Researcher: The binder covers one side of an acetyltransferase from Levilactobacillus spicheri: the end of a helix, an acidic loop and the neighbouring strands. It is a nanobody, numbered sequentially along its chain.

Target: MSLTEAPGRLTIVENDQLLASLHYLTLADDTWVLEQIFVRPSQSTDLAVQLLKRFTSLANAAAVPVKLLDPYAKTYFATYPVLDHLADHQLPVRGPGAVRPVD

Starting design: DVQLQESGGGLVQAGGSLRLSCAASGSIFSIDIAGWWRQAPGKEREFVARISRSGSTKLADSVKGRFTISIDSAENTLALQMNRLKPEDTAVYYCFALRNQVYWGQGTQVTVSS

Folding the sequences together gives this model.
């Protein structure tokens, strides 16, 4: 499995099959918005954790503010407050939200 | 896959200037964000500056107006111009480059004497 580079997207691919992805966008004020995490239904949610760890490393190194929309990510960062600049208005999400990849 | 090497550090008197450079192997200018962090003895690492592929920059409040970040595409280098240096700027300065992961240099010492 390998993470691949793309602006606003982190992916885990195996044998040319997308197993998981994390999508984010950059606002004009350099805020990163984590929009959605997808995990193929046959795969472990450990892939979402791998993507979230990589996202955290990138956002913290870049020293950017982060906002969260994805329900799984909201729960994860409420449990593990490892983002240096998480936005103040994030509300806890009740339950995990990993979903299938969208084409 | 990116290797980063800082240079330009040294000893300088307060009020002086230094220019740090970060040389990259490979394609630093295809990266999304590059920049600098610093770490003073006994302190946590502190963000200094970043520059994006679009040319957007951000500097820490403690260095705004004194430091400037730039990319020299001809030399494949990231630069940090540091003016009006203060003893508080004494630290090891690390460059970083961000693509699919974060790449760090080994650091260069900057010492500002009063």
């Amino acid at each position: 499995m390998s993470l691949t580079e793309a602006p606003g997207r982190l992916t885990i691919v195996e044998n040319d099959q997308l197993l998981a992805s994390l999508h984010y966008l950059t606002l004009a004020d350099d805020t990163w918005v984590l929009e959605q995490i997808f995990v193929r239904p046959s795969q472990s949610t450990d892939l979402a954790v791998q993507l979230l760890k990589r996202f955290t490393s990138l956002a913290n190194a870049a020293a950017v503010p982060v906002k969260l929309l994805d329900p799984y990510a909201k729960t994860y960062f409420a449990t593990y407050p490892v983002l240096d600049h998480l936005a103040d208005h994030q509300l806890p999400v009740r339950g995990p939200g990993a979903v299938r990849p969208v084409d | 896959d990116v290797q980063l090497q800082e240079s330009g550090g040294g000893l300088v008197q307060a009020g002086g200037s230094l220019r740090l450079s970060c040389a990259a192997s490979g394609s630093i200018f295809s990266i999304d964000i590059a920049g600098w962090w610093r770490q003073a003895p006994g302190k946590e690492r502190e963000f200094v500056a970043r520059i994006s592929r679009s040319g957007s920059t951000k500097l820490a409040d403690s260095v705004k107006g004194r430091f400037t970040i730039s990319i020299d595409s001809a030399e494949n280098t990231l630069a940090l111009q540091m003016n009006r240096l203060k003893p508080e700027d004494t630290a090891v300065y690390y460059c970083f480059a961000l693509r699919n992961q974060v790449y760090w240099g080994q650091g260069t010492q900057v010492t500002v004497s009063s």

Modeller: Every structure and outcome here is computed, and none rests on a binding measurement. At the start, binder W37, F47, F96, L98 and V102 cover the target's helix end, from L58 to A63. Binder R50 forms a salt bridge with target D30 and hydrogen bonds to the backbone of A62 and A63.

Researcher: What does R50H do in the binder's CDR2?

Modeller: Predicted affinity decreases sharply, and the variant has no reliable pose. Histidine is shorter than arginine and mostly neutral, so it probably cannot link target D30 to the helix end.

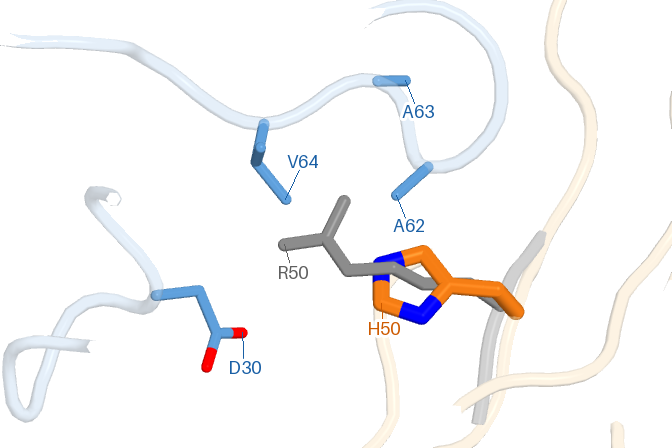
R50H overlaid on the earlier pose near D30 and A62 to V64, with the old side chain gray, the new one orange and target residues blue. These views use one predicted model apiece and draw its polar contacts as dashes; some don't hold up in repeat predictions, and the text doesn't count them.

Researcher: And the larger R50W?

Modeller: It underperforms badly in silico, again without a dependable pose. Tryptophan offers bulk but no positive charge and little hydrogen bonding, which suggests that size cannot replace arginine's chemistry.

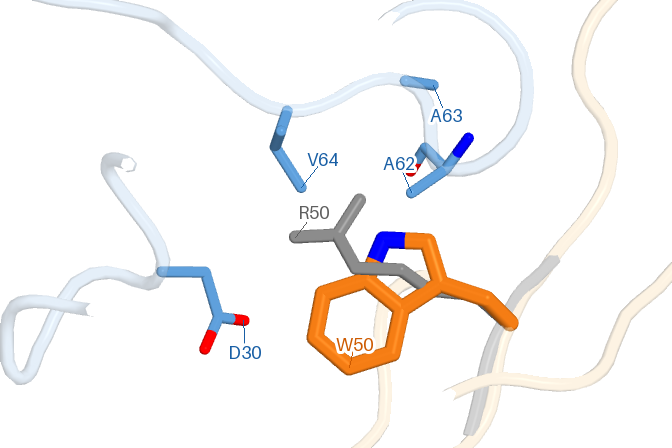
R50W overlaid on the earlier pose beside target D30 and A62 to V64.

Researcher: What about N100V in CDR3?

Modeller: The modelled interaction gets much weaker, and its geometry becomes uncertain. Binder N100 rests against target E5, and its backbone hydrogen bonds to target R54. A branched valine may restrict the loop shape that allows this.

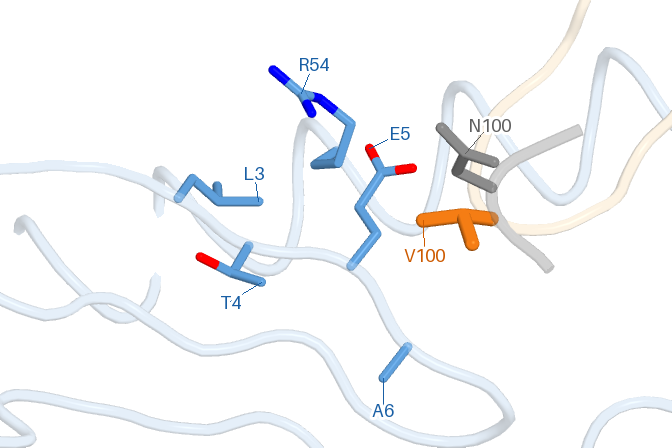
N100V near target L3 to A6 and R54.

Researcher: How does S56R fare in CDR2?

Modeller: Predicted affinity increases, and this becomes the working design. Serine only grazes target D30, whereas arginine forms a salt bridge with it, a natural fit for an acidic loop. Binder I33 and L98 also gain packing against target W32.

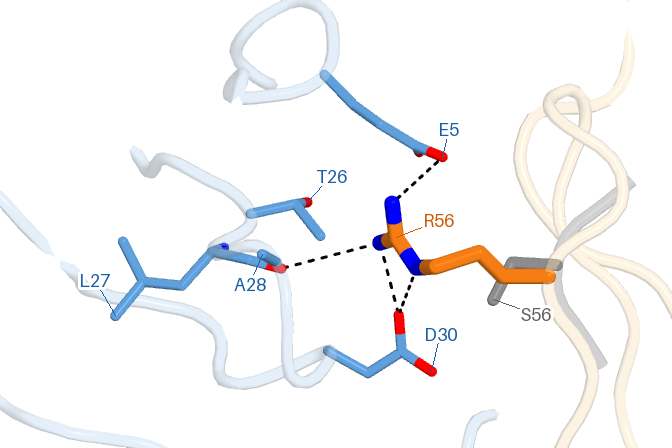
S56R with target E5, T26 to A28 and D30.

Researcher: What happens with N100G?

Modeller: It outperforms the working design in silico and is carried forward. The backbone hydrogen bond to target R54 persists, so the contacts do not explain the gain. Glycine may let the loop bend with less strain.

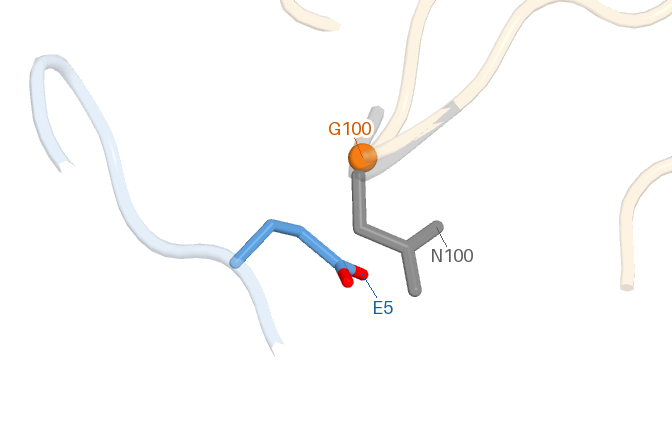
N100G beside target E5.

Researcher: And S52T in CDR2?

Modeller: It is expected to reduce affinity greatly. Neither residue touches the target consistently, but binder R50 loses its hydrogen bond to target A63 and its packing on V64. The added methyl group may disturb that nearby arginine.

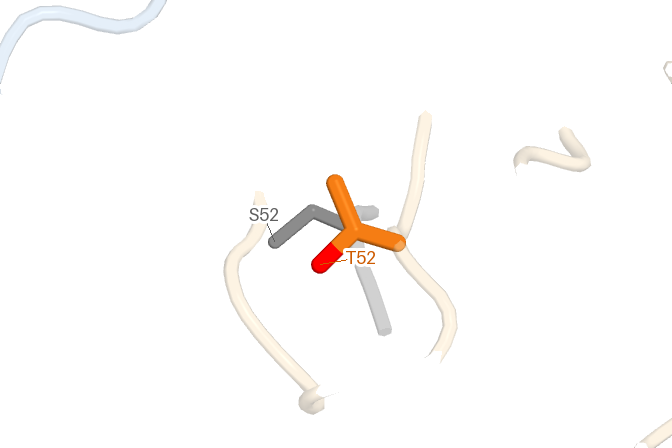
S52T, with no target residue close enough to draw.

Researcher: What comes of D32Q, R99L and V102L together?

Modeller: The modelled interaction gets stronger, and all three enter the working design. Where aspartate only brushed target P7, binder Q32 packs against it and hydrogen bonds to Y24. It also removes a negative charge from near target E5. Position 99 stays marginal, while L102 keeps target A61 but leaves S57 and L58.

The pose shifts too. Binder S52 gains a hydrogen bond to target D30, R56 meets D29, and Q101 meets E5. Binder L98 leaves target L58, and G100 and Q101 leave R54. No single edit can take the credit.

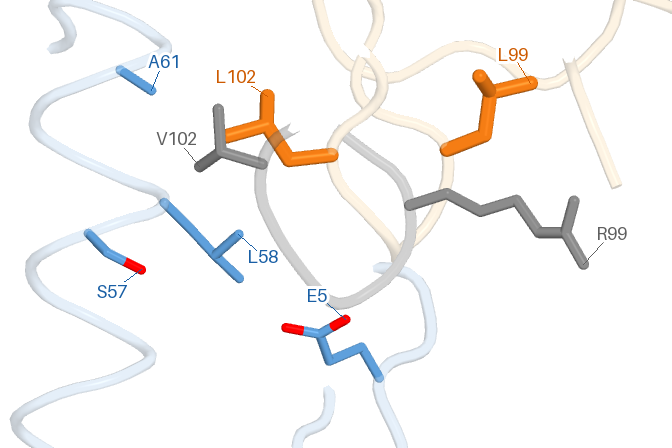
V102L and R99L with target E5, S57, L58 and A61.

Researcher: What does R56W do?

Modeller: Predicted affinity decreases. Tryptophan still lies against target D29 and D30, but arginine's hydrogen bond to the A28 backbone disappears. Losing a positive charge beside these aspartates probably costs as well.

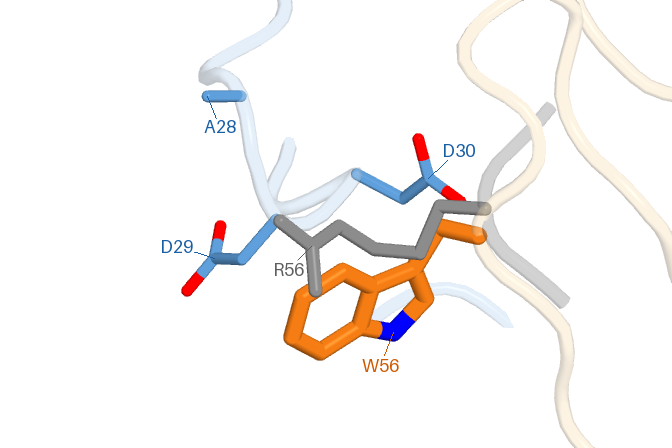
R56W with target A28, D29 and D30.

Researcher: How about F96Y with Q101H, both in CDR3?

Modeller: The pair underperforms in silico. Tyrosine keeps the packing on target A61 and A62 and adds a hydrogen bond to the A62 backbone. Histidine hydrogen bonds to target E5, where glutamine packed. The contacts leave the loss unexplained, though new hydrogen bonds may not repay the cost of displacing water.

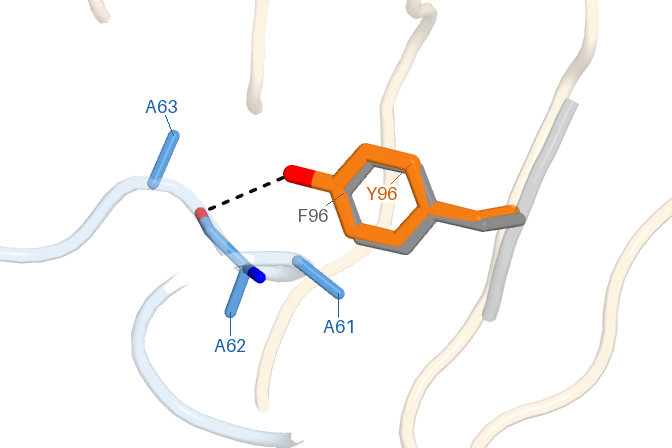
F96Y with target A61 to A63.

Researcher: And the charge reversal R53E in CDR2?

Modeller: Predicted affinity is essentially unchanged, so the working design stands. Neither side chain makes lasting contact with the target, which may be why charge matters little here.

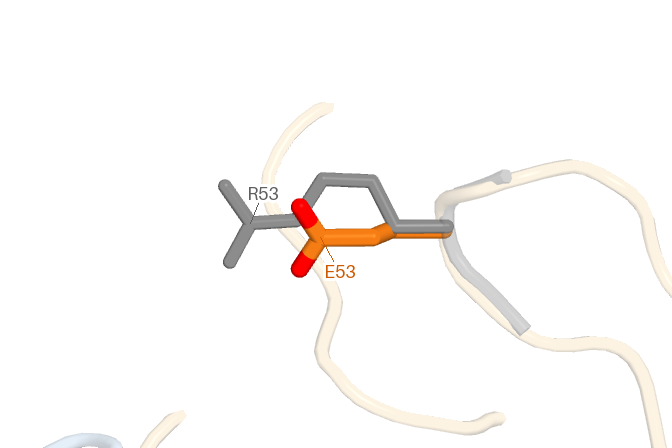
R53E, with no target residue within drawing range.

Researcher: What about R50V with G100A?

Modeller: The modelled interaction gets far weaker, with no trustworthy pose. Valine cannot reproduce arginine's salt bridge to target D30 or its hydrogen bond to A63. That fits the earlier edits at 50, although alanine may also constrain CDR3.

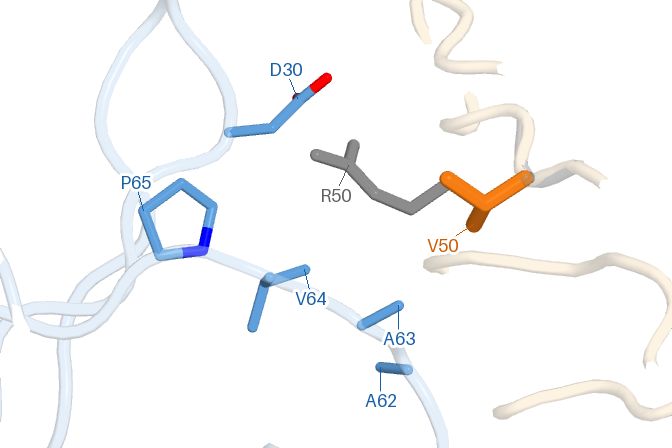
R50V overlaid on the earlier pose near target D30 and A62 to P65.

Researcher: How do R56F, G100Q and L102V fare?

Modeller: They are expected to reduce affinity substantially. Phenylalanine keeps target D29 and D30 but loses the hydrogen bond to A28, and Q100 only skims the surface. Binder V102 and L98 regain target L58, and Q101 trades packing on E5 for a backbone hydrogen bond. Meanwhile, binder Q32 loses its bond to target Y24. The blame cannot be divided among the edits.

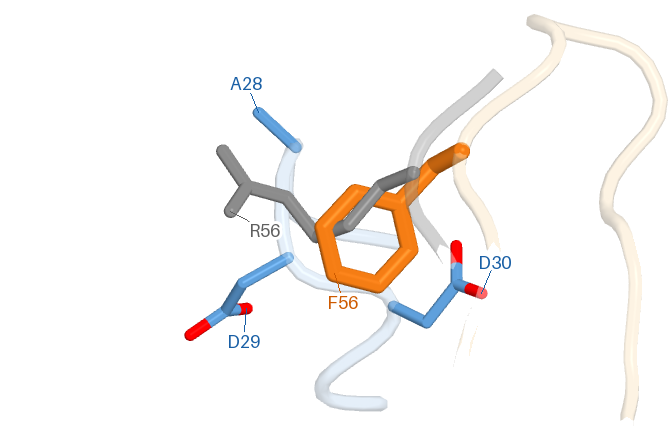
R56F with target A28, D29 and D30.

Researcher: What does S54N do in CDR2?

Modeller: It performs about the same in silico and is not kept. Serine grazes target D30, and asparagine grazes both A28 and D30, apparently too lightly to matter.

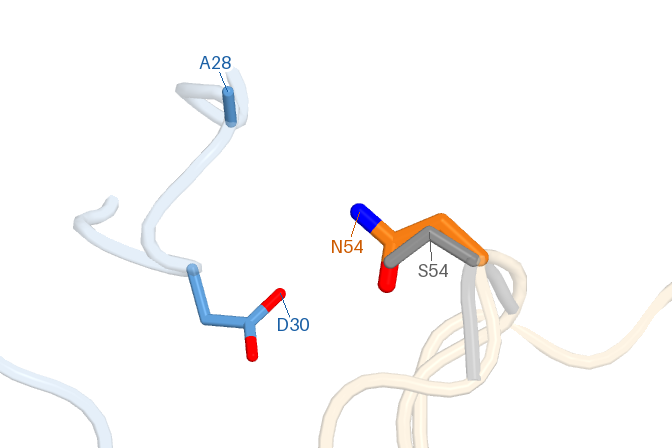
S54N near target A28 and D30.

Researcher: And S52N, G100D and L102R together?

Modeller: Predicted affinity decreases steeply, and no convincing pose emerges. The edits replace the serine bonded to target D30, put an acid near E5, and swap the leucine on A61 for a charged residue. Any of these could be responsible.

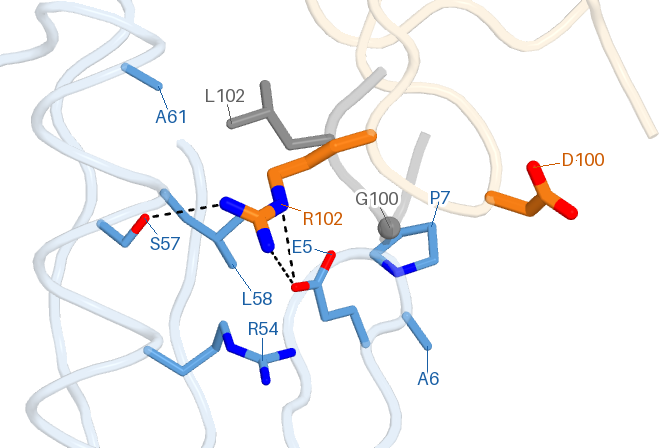
L102R and G100D with target E5 to P7, R54, S57, L58 and A61.

Researcher: What happens with S54L, G100D and Q101F?

Modeller: This variant underperforms by a wide margin in silico. Binder L54 has no stable contact, F101 packs on target E5 as glutamine did, and L102 gains L58. Binder D100 sits near target E5, so charge repulsion or lost glycine flexibility is plausible, but neither is isolated.

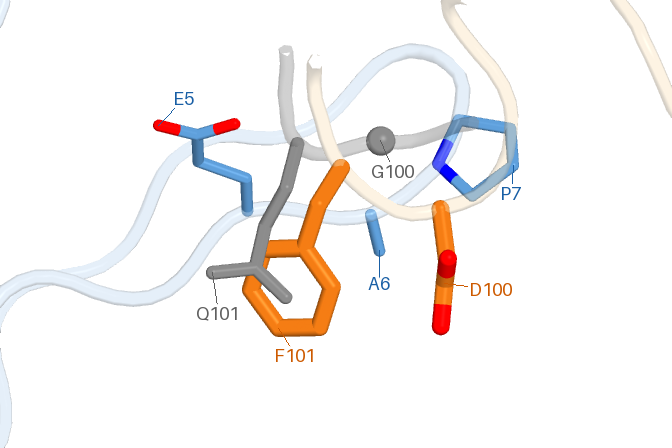
G100D and Q101F with target E5, A6 and P7.

Researcher: How about L102M?

Modeller: The modelled interaction holds roughly steady, and leucine stays. Methionine covers target A62 as well as A61, but binder F96 loses A61, so the changes may cancel.

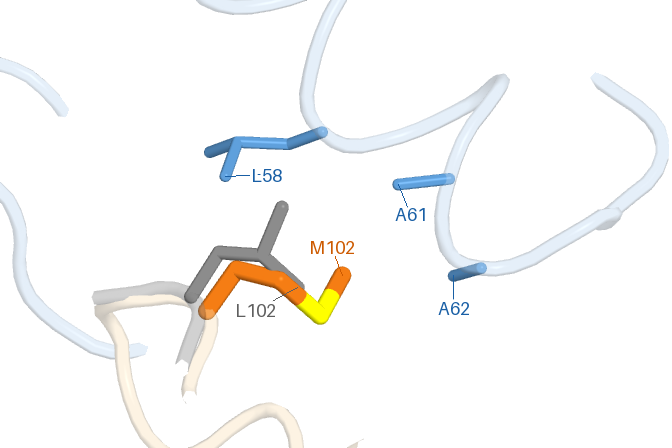
L102M with target L58, A61 and A62.

Researcher: And F96T?

Modeller: It is expected to reduce affinity severely. Phenylalanine covers target A61 and A62, whereas threonine makes no sustained contact. These small alanines seem to need a large side chain to reach them.

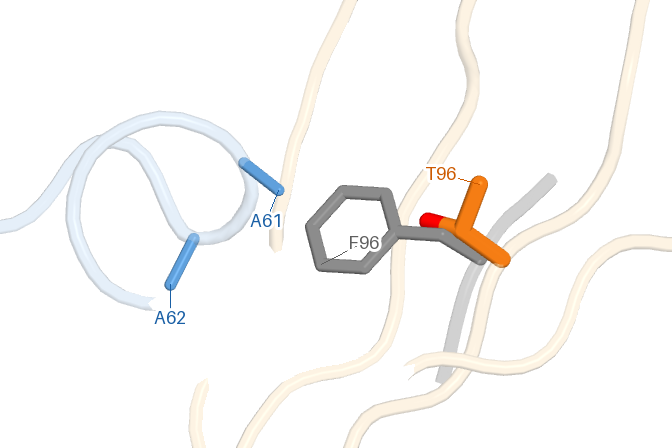
F96T with target A61 and A62.

Researcher: What comes of Q32P with L102F?

Modeller: Predicted affinity decreases a great deal. Proline gives up the packing on target P7 and the hydrogen bond to Y24. Phenylalanine spreads over target L58, A61 and A62, but binder F96 loses A61 and R50 loses V64. Either the lost CDR1 contacts or crowding at the helix could explain it.

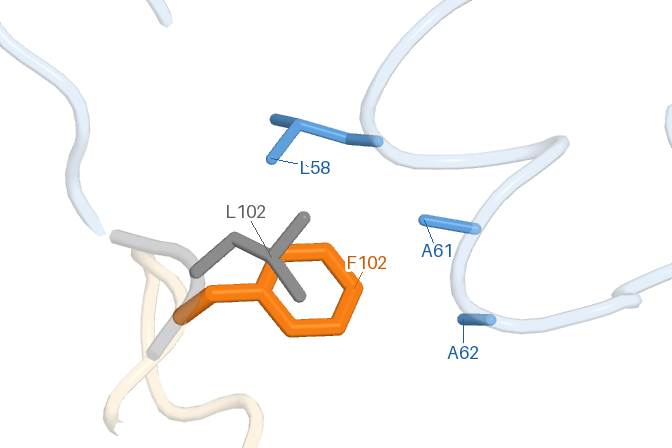
L102F with target L58, A61 and A62.

Researcher: What do L98I and Q101R do?

Modeller: They outperform the working design in silico, and both are kept. Isoleucine retains target W32 and adds L58 and A62, suggesting a better fit to this hydrophobic patch. Arginine packs on target E5 as glutamine did, and its charge may help, though no salt bridge appears. Their contributions cannot be separated.

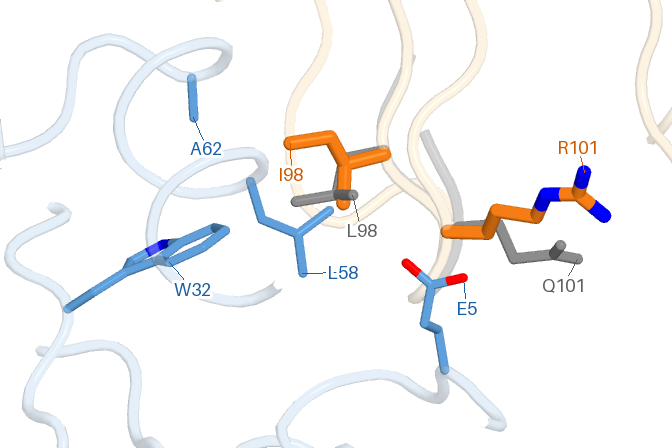
L98I and Q101R with target E5, W32, L58 and A62.

Researcher: Which design is best overall?

Modeller: That variant, which carries D32Q, S56R, L98I, R99L, N100G, Q101R and V102L. Its predicted affinity is far above the starting design's, and its interface is modelled with confidence.

Final design: DVQLQESGGGLVQAGGSLRLSCAASGSIFSIQIAGWWRQAPGKEREFVARISRSGRTKLADSVKGRFTISIDSAENTLALQMNRLKPEDTAVYYCFAILGRLYWGQGTQVTVSS

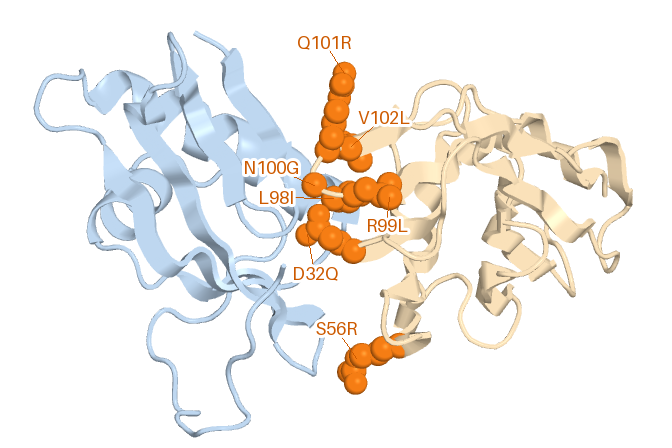
The final complex, with the target pale blue, the binder pale orange and the changed side chains as orange spheres.

Researcher: So what does this target want from a binder?

Modeller: At the acidic loop, the predictions favor arginine at binder 50, linking target D30 to the backbone of A62 and A63. They also favor a small serine at 52 and another arginine at 56.

Over the helix end and target W32, they favor hydrophobic cover from binder F96, I98 and leucine or methionine at 102, supported by I33, W37, F47 and W104. Near target E5, P7 and Y24, they favor glycine at binder 100, with Q32 and R101 supported only as parts of combined edits. Binder 53 and 54 each tolerate the single edit tried there.

The predictions argue against replacing R50, branching at 52 or 100, aromatics at 56 and shrinking F96. Extra contacts alone do not ensure higher predicted affinity, especially when existing ones are lost.